A minibinder against a DUF3081 domain-containing protein

The target is a DUF3081 domain-containing protein from Gemmatimonadetes.

Target sequence: MTREILAPLSPEEVIDQAKSYFTSPASGYSGSVVEQGDGFVRFDTFRGHLAISATREGDSTRVRCSTLRYHPSIGKFLSSLSTEMPAPEA

Starting binder: NRKKQFLKTLKKMKKIFKKLAKKMSPKLRKRIKSFIRKLNAAMFMIRNMNEEDEDLEKYMKKIMKDMKKMRREMMELIRRELNQ

Predicted complex (target, then binder):
């Protein structure tokens, strides 16, 4: 299963957010980083893997995800990237 | 198999451009490094796709077309720099 979006974040920011989210208990995914490089990261669990790549495309970042089976946290993560905007600090 | 051959082709492109980058100006070297990052991302995605995925062949064809276009553009820039 493969998903693809455009995000307003840099490739580095996308990868950093993916690492923070998918290794966090809050995501419900609880993966471990098993491979990473410039603009990509793979997470493994006992149920499968999630591979994410982020490449610069104009002013945006093309985010691609590949997974063996869908997990709701993947959709939630991708949605957060598509709508990410700096919120005013109080 | 097709996935392994595809990855081998992209790895060969990467090797060639890593060697070429060492000979280029800092500006062109930076562009070649950007192309190499795209090659790495493409190889990463393809090796993580299921071999039986019906879309795998479609994605490999699209990615190869894009990489060959960028290779052609990079080679032209390299030729111009070497002929100055």

All structures and outcomes here are computed, not measured, and real binding may differ.

The first candidate pairs p.Asn48Glu with p.Met49Glu and is predicted to destabilize the complex severely. Binder Asn48, on helix 2, hydrogen-bonds to target Arg42, makes backbone hydrogen bonds with His49 and Ser66, and rests on Ala51. The binder's Met49, in the following loop, only grazes target Thr2 and Ser66. With both glutamates, no reliable binding mode emerges. Disturbing the Asn48 hydrogen bonds is a plausible cause, though the two effects cannot be separated. The starting binder remains the working design.

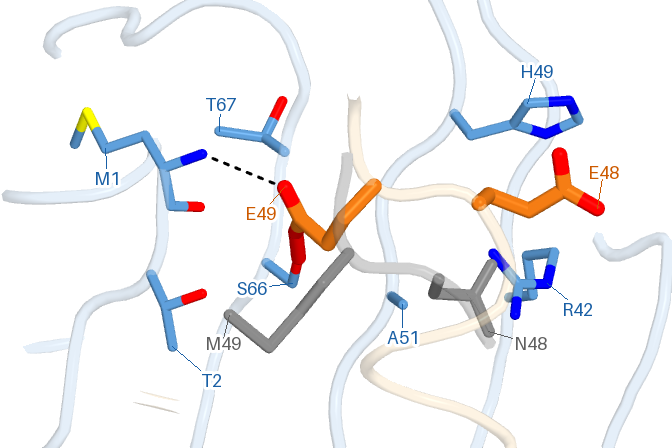
Mutations p.Asn48Glu and p.Met49Glu near target Thr2, Arg42, His49 and Ser66, with old side chains in gray, new ones in orange and target residues in blue. These views use one predicted model apiece and draw its polar contacts as dashes; a bond that most other predictions lack is treated as absent in the text.

After p.Arg47Tyr, predicted binding is reduced. Binder Arg47 reaches from helix 2 to form a salt bridge with target Glu35. Tyrosine has no positive charge to offer that carboxylate, and the binder's placement becomes uncertain. Arginine stays.

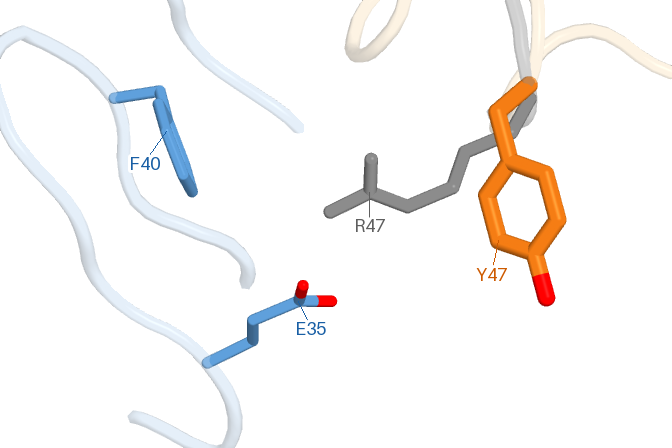
Mutation p.Arg47Tyr beside target Glu35 and Phe40.

The p.Tyr59Phe variant is modelled as a stronger binder than the working design. Tyr59, on the binder's helix 3, has no persistent contact with the target, whereas phenylalanine packs against target Arg64. Removing the hydroxyl may let the ring settle against the long arginine side chain without burying a polar group. This candidate becomes the working design.

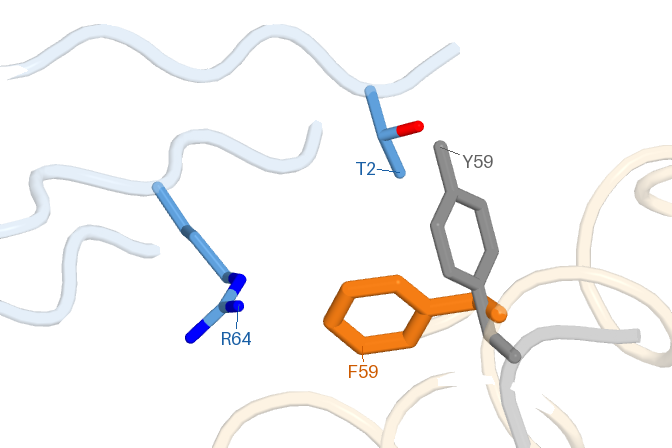
Mutation p.Tyr59Phe with target Thr2 and Arg64.

For p.Arg47Lys, the prediction comes down to poorer binding. Lysine preserves the charge facing target Glu35, yet the binder no longer docks convincingly. Taken with the tyrosine result, this suggests that the salt bridge depends on arginine's reach and its flat guanidinium group, which can donate hydrogen bonds to both carboxylate oxygens. The mutation is dropped.

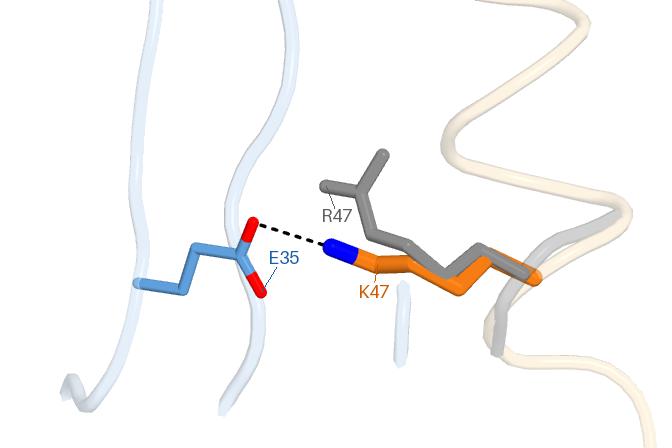
Mutation p.Arg47Lys opposite target Glu35.

The combined effect of p.Phe44Met and p.Met49Thr is computed to be strongly unfavorable for binding. Binder Phe44, on helix 2, lies against the target's strands, touching Glu35, Phe40, Val41, Arg42 and Ala51, while binder Met49 only brushes the surface. The variant has no well-defined position on the target. The ring's broad contact makes its loss the likelier culprit, although this pair cannot establish that. Neither mutation is kept.

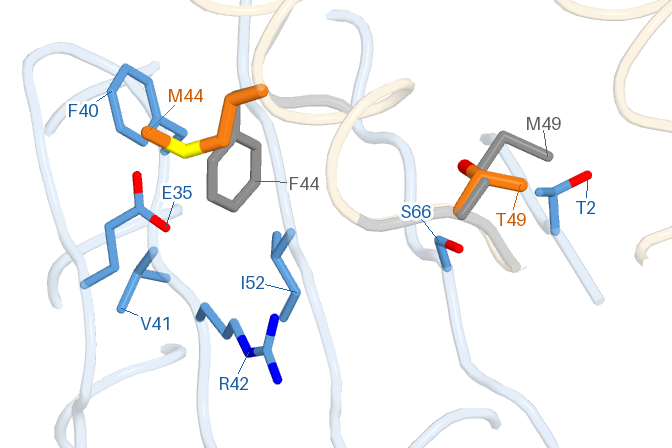
Mutations p.Phe44Met and p.Met49Thr laid onto the earlier design's pose, near target Thr2, Phe40, Arg42 and Ser66.

Together, p.Asp53Glu and p.Asp66Glu are predicted to stabilize the complex. At binder position 53, in the loop before helix 3, either acid hydrogen-bonds to the backbone of target Met1. On helix 3 itself, Asp66 has no steady partner, but Glu66 forms a salt bridge with target Arg64, presumably thanks to its extra methylene. That new pairing is an appealing explanation, though the mutations arrive together. Both enter the working design.

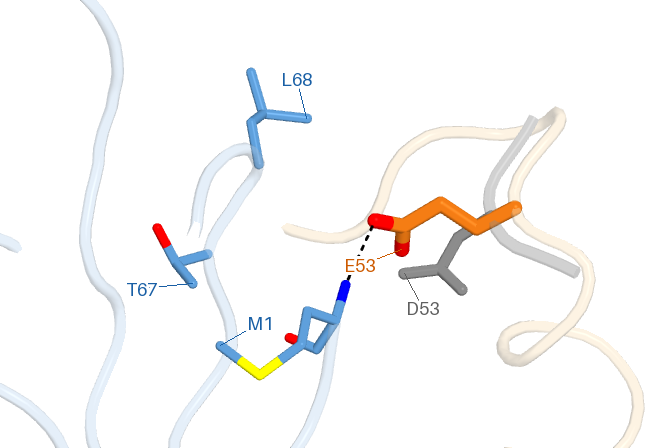
Mutation p.Asp53Glu with target Met1, Thr67 and Leu68.

Binding after p.Arg37Gln is expected to improve. Binder Arg37, on helix 2, both packs against and forms a salt bridge with Asp38 in a target loop. Glutamine keeps the packing and gives up the charge pair. The contacts do not explain the gain, but they suggest that this salt bridge is dispensable. Gln37 is carried forward.

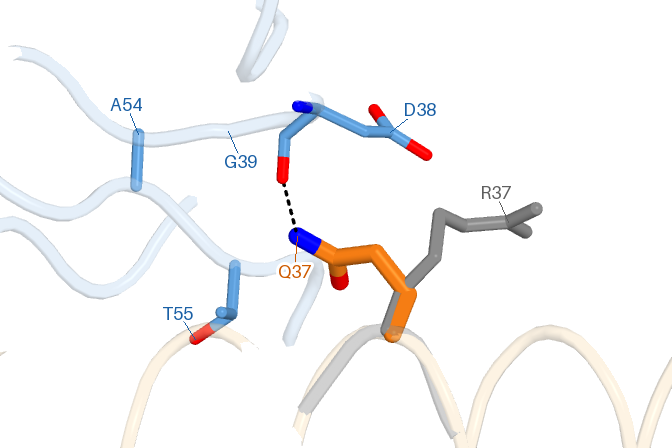
Mutation p.Arg37Gln near target Asp38, Gly39 and Thr55.

The variant carrying p.Ala41Phe and p.Arg47Lys is predicted to be a much weaker binder than the working design. Binder Ala41, on helix 2, lightly touches target Phe40, Ser53 and Thr55, and binder Arg47 pairs with target Glu35. With both replaced, no dependable complex is found. Lysine was already detrimental alone, and a bulky ring at 41 may add crowding. The working design is unchanged.

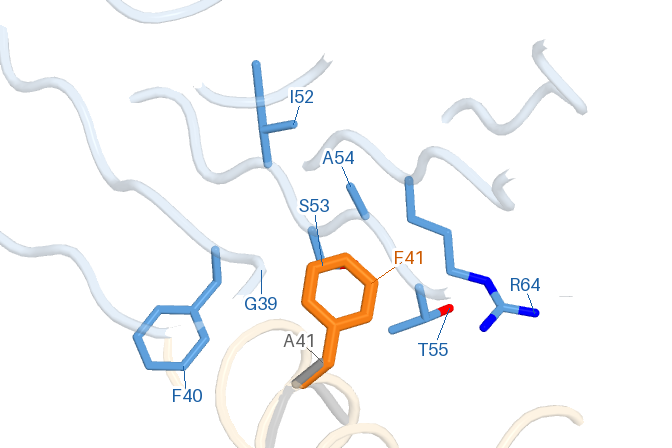
Mutation p.Ala41Phe laid onto the earlier design's pose, facing target Phe40, Ser53 and Thr55.

With p.Phe44His, the upshot is far poorer predicted binding. Histidine retains a flat ring, but the binder loses its defined seat on the target. A smaller, more polar ring probably cannot reproduce phenylalanine's packing around target Phe40, Val41 and Ala51. Phe44 is retained.

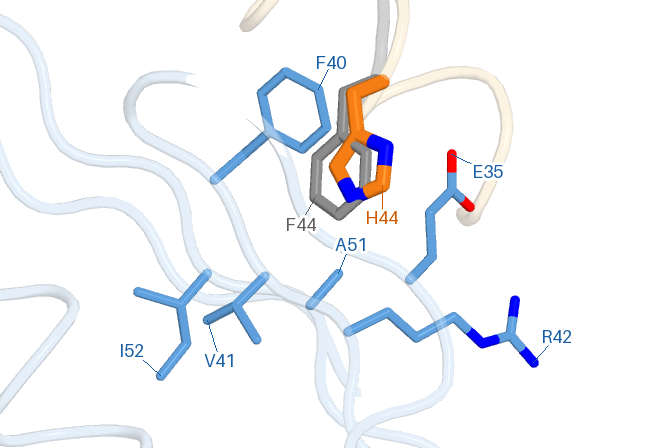
Mutation p.Phe44His laid onto the earlier design's pose, among target Phe40, Val41, Arg42 and Ala51.

The computed effect of p.Gln5Arg is essentially neutral for binding. This position is on the binder's helix 1, and neither side chain makes a lasting contact with the target, so the added charge has no evident partner. The working design keeps Gln5.

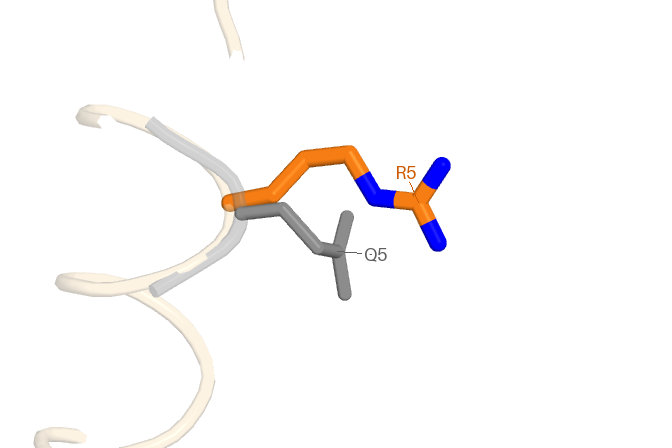
Mutation p.Gln5Arg, with no target residue close enough to be drawn.

On its own, p.Phe44Met is predicted to destabilize the complex greatly. Once again the binder cannot be placed reliably, so this mutation is sufficient for the kind of loss seen when it accompanied p.Met49Thr. Methionine is hydrophobic, but its flexible chain seems a poor substitute for a rigid aromatic face against the target's strands. It is not adopted.

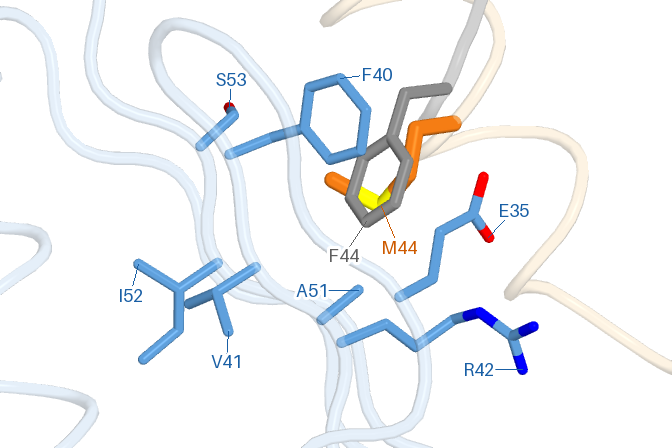
Mutation p.Phe44Met with target Glu35, Phe40, Val41, Arg42 and Ala51.

Modelled binding after p.Gln37Met and p.Phe44Leu is sharply reduced. Binder Gln37 had rested on target Asp38 and binder Phe44 on the patch around target Phe40, and the variant yields no credible arrangement in which to follow either contact. A poor fit for branched leucine would agree with the other replacements at 44, but Met37 may contribute too. Both are discarded.

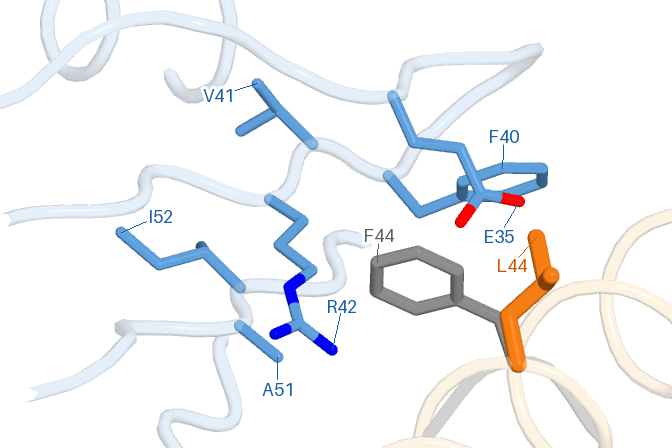
Mutation p.Phe44Leu laid onto the earlier design's pose, near target Phe40, Val41 and Ala51.

The p.Asn50Leu and p.Glu66Ser variant is expected to bind far more weakly than the working design. In the binder's loop, Leu50 packs on target Leu68, which Asn50 scarcely reached. Ser66, however, cannot keep the salt bridge to target Arg64. Binder Lys38 also loses its hydrogen bond to the backbone of target Arg56, and binder Met45 its contact with target Ile52. These losses seem to outweigh any benefit of the new hydrophobic contact, and the pair is set aside.

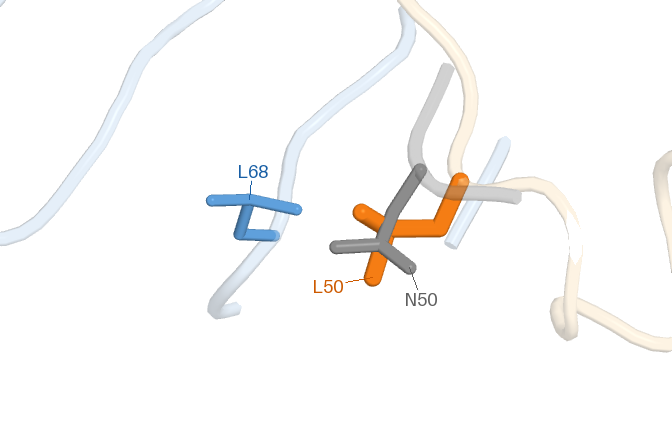
Mutation p.Asn50Leu next to target Leu68.

The net result of p.Ala21Glu with p.Glu53Asp is improved predicted binding. Binder position 21, on helix 1, has no steady target contact before or after. The restored Asp53 still hydrogen-bonds to the backbone of target Met1, and nearby binder Asp55 gains a hydrogen bond to the backbone of target Thr2. The shorter acid may seat the loop better, although an indirect effect of Glu21 cannot be excluded. Both join the working design.

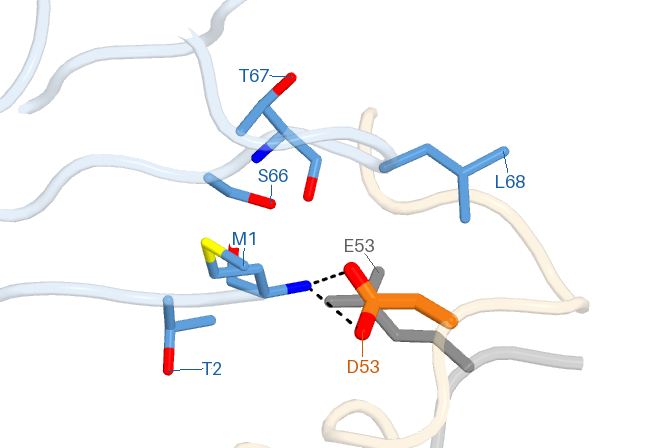
Mutation p.Glu53Asp near target Met1, Thr2 and Leu68.

The joint effect of p.Met45Phe and p.Lys62Leu is modelled as unfavorable for binding. Binder Met45, on helix 2, spans target Ala51, Ile52, Ser53, Arg64, Cys65 and Ser66, while phenylalanine keeps only the stretch from Arg64 to Ser66. On helix 3, Leu62 removes a positive charge close to target Arg64 but sacrifices the salt bridge that Lys62 made with target Glu4. Binder Phe59 also leaves target Arg64, and binder Asp55 shifts its hydrogen bond from the backbone of target Thr2 to the side chain. Either mutation could be responsible, and neither is kept.

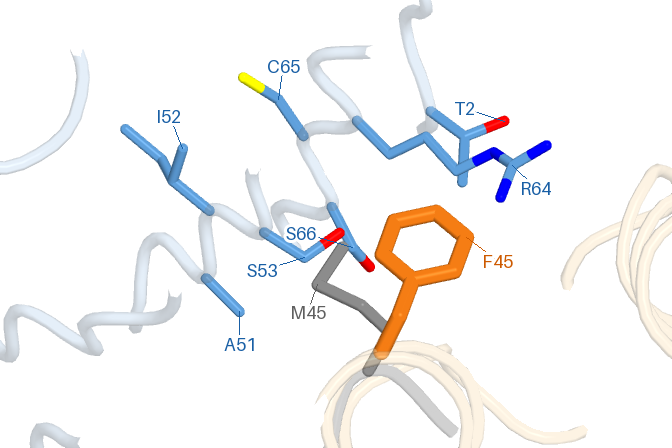
Mutation p.Met45Phe with target Ala51, Ile52, Ser53, Arg64 and Ser66.

The single mutation p.Glu66Ala is predicted to destabilize the complex markedly. The salt bridge to target Arg64 disappears, and with it go binder Ile63's packing on that arginine and the contacts of binder Asp55 and Phe59 with target Thr2. Glu66 therefore appears to hold helix 3 against the target, which would also help explain the serine result. Glutamate stays.

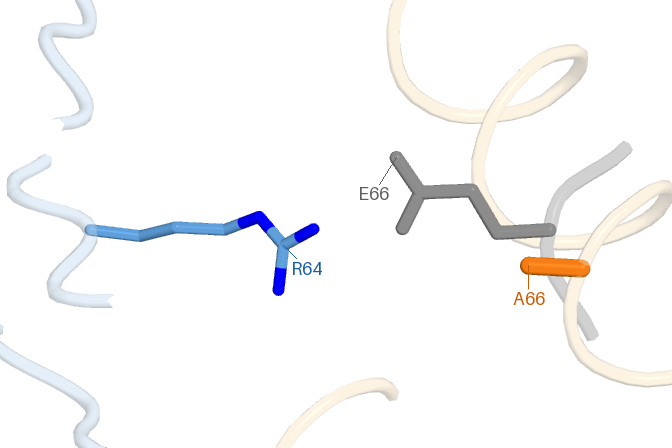
Mutation p.Glu66Ala opposite target Arg64.

After p.Ala41Thr and p.Asn48Asp, computed binding is greatly reduced. Binder Ala41 sat close to target Phe40, Ser53 and Thr55, and binder Asn48 hydrogen-bonded with target Arg42 and His49, but the variant finds no settled orientation. Aspartate might seem a good match for an arginine, yet it lacks the amide's ability to donate hydrogen bonds, and threonine adds a branch where space may be short. Their contributions are unresolved, and the working design stands.

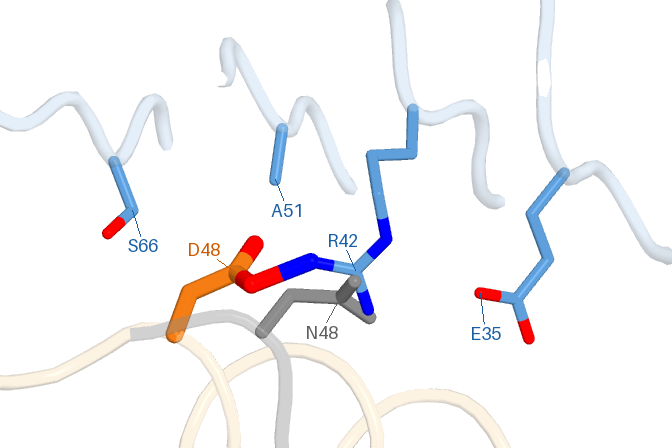
Mutation p.Asn48Asp near target Glu35, Arg42, Ala51 and Ser66.

The variant with p.Phe44Lys and p.Asp53Glu is modelled as a much weaker binder than the working design. With no trustworthy docking, neither the packing at binder position 44 nor the hydrogen bond from position 53 to target Met1 can be traced. Earlier working designs tolerated Glu53, so suspicion falls on lysine, which replaces the ring with a flexible, charged chain beside target Arg42. Neither is carried forward.

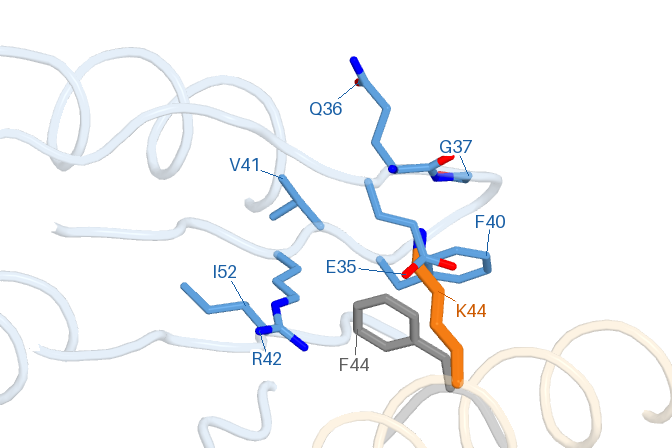
Mutation p.Phe44Lys laid onto the earlier design's pose, near target Glu35, Phe40 and Arg42.

For p.Ala41Leu, the prediction amounts to much poorer binding. Leucine packs on target Gly39, Phe40, Ser53 and Thr55, making more contact than alanine did. Elsewhere, however, binder Lys38 loses its hydrogen bond to the backbone of target Arg56, binder Phe44 loses target Val41, and binder Ile63 loses target Arg64. The larger side chain probably wedges helix 2 out of position, a reading consistent with the phenylalanine and threonine candidates. Ala41 remains.

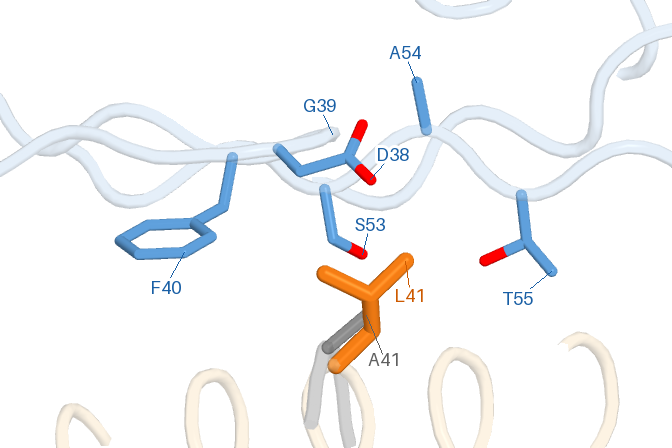
Mutation p.Ala41Leu against target Gly39, Phe40, Ser53 and Thr55.

The best design overall carries p.Ala21Glu, p.Arg37Gln, p.Tyr59Phe and p.Asp66Glu, with position 53 back at its original aspartate. It is predicted to bind far better than the starting binder, through a confidently modelled interface.

Final binder: NRKKQFLKTLKKMKKIFKKLEKKMSPKLRKRIKSFIQKLNAAMFMIRNMNEEDEDLEKFMKKIMKEMKKMRREMMELIRRELNQ

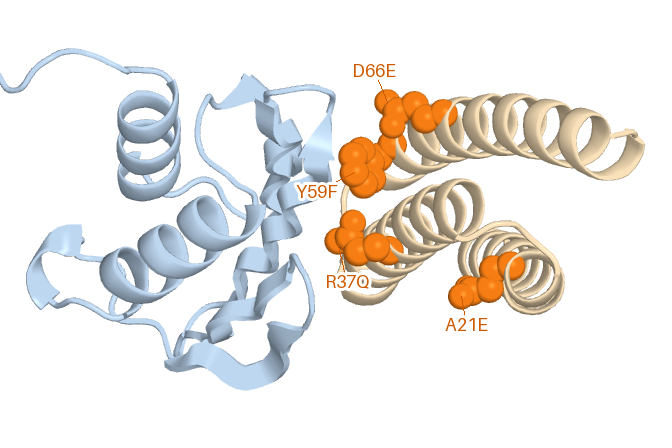
The whole final complex, with the target in pale blue, the binder in pale orange and side chains that differ from the start as orange spheres.

The predictions favor a binder that lays helix 2 closely across the target's strands. They call for phenylalanine at binder position 44, on the patch around target Phe40, a small residue at 41, and arginine at 47 to meet target Glu35. They also support keeping the flexible Met45 and the amide of Asn48, although these were changed only alongside other mutations. At 37, neutral glutamine is preferred to arginine despite the neighboring target Asp38.

On helix 3, the predictions favor surrounding target Arg64 with hydrophobic Phe59 and Ile63 and with an acid long enough to reach it, Glu66. Binder Lys62 pairs with target Glu4, while binder Asp53 and Asp55 engage the backbone at the target's N-terminus. The changes to avoid are replacing the ring at 44, adding bulk at 41, substituting even lysine for Arg47, and removing the carboxylate at 66. Extra packing at one position is not expected to help if it costs contacts across the rest of the interface.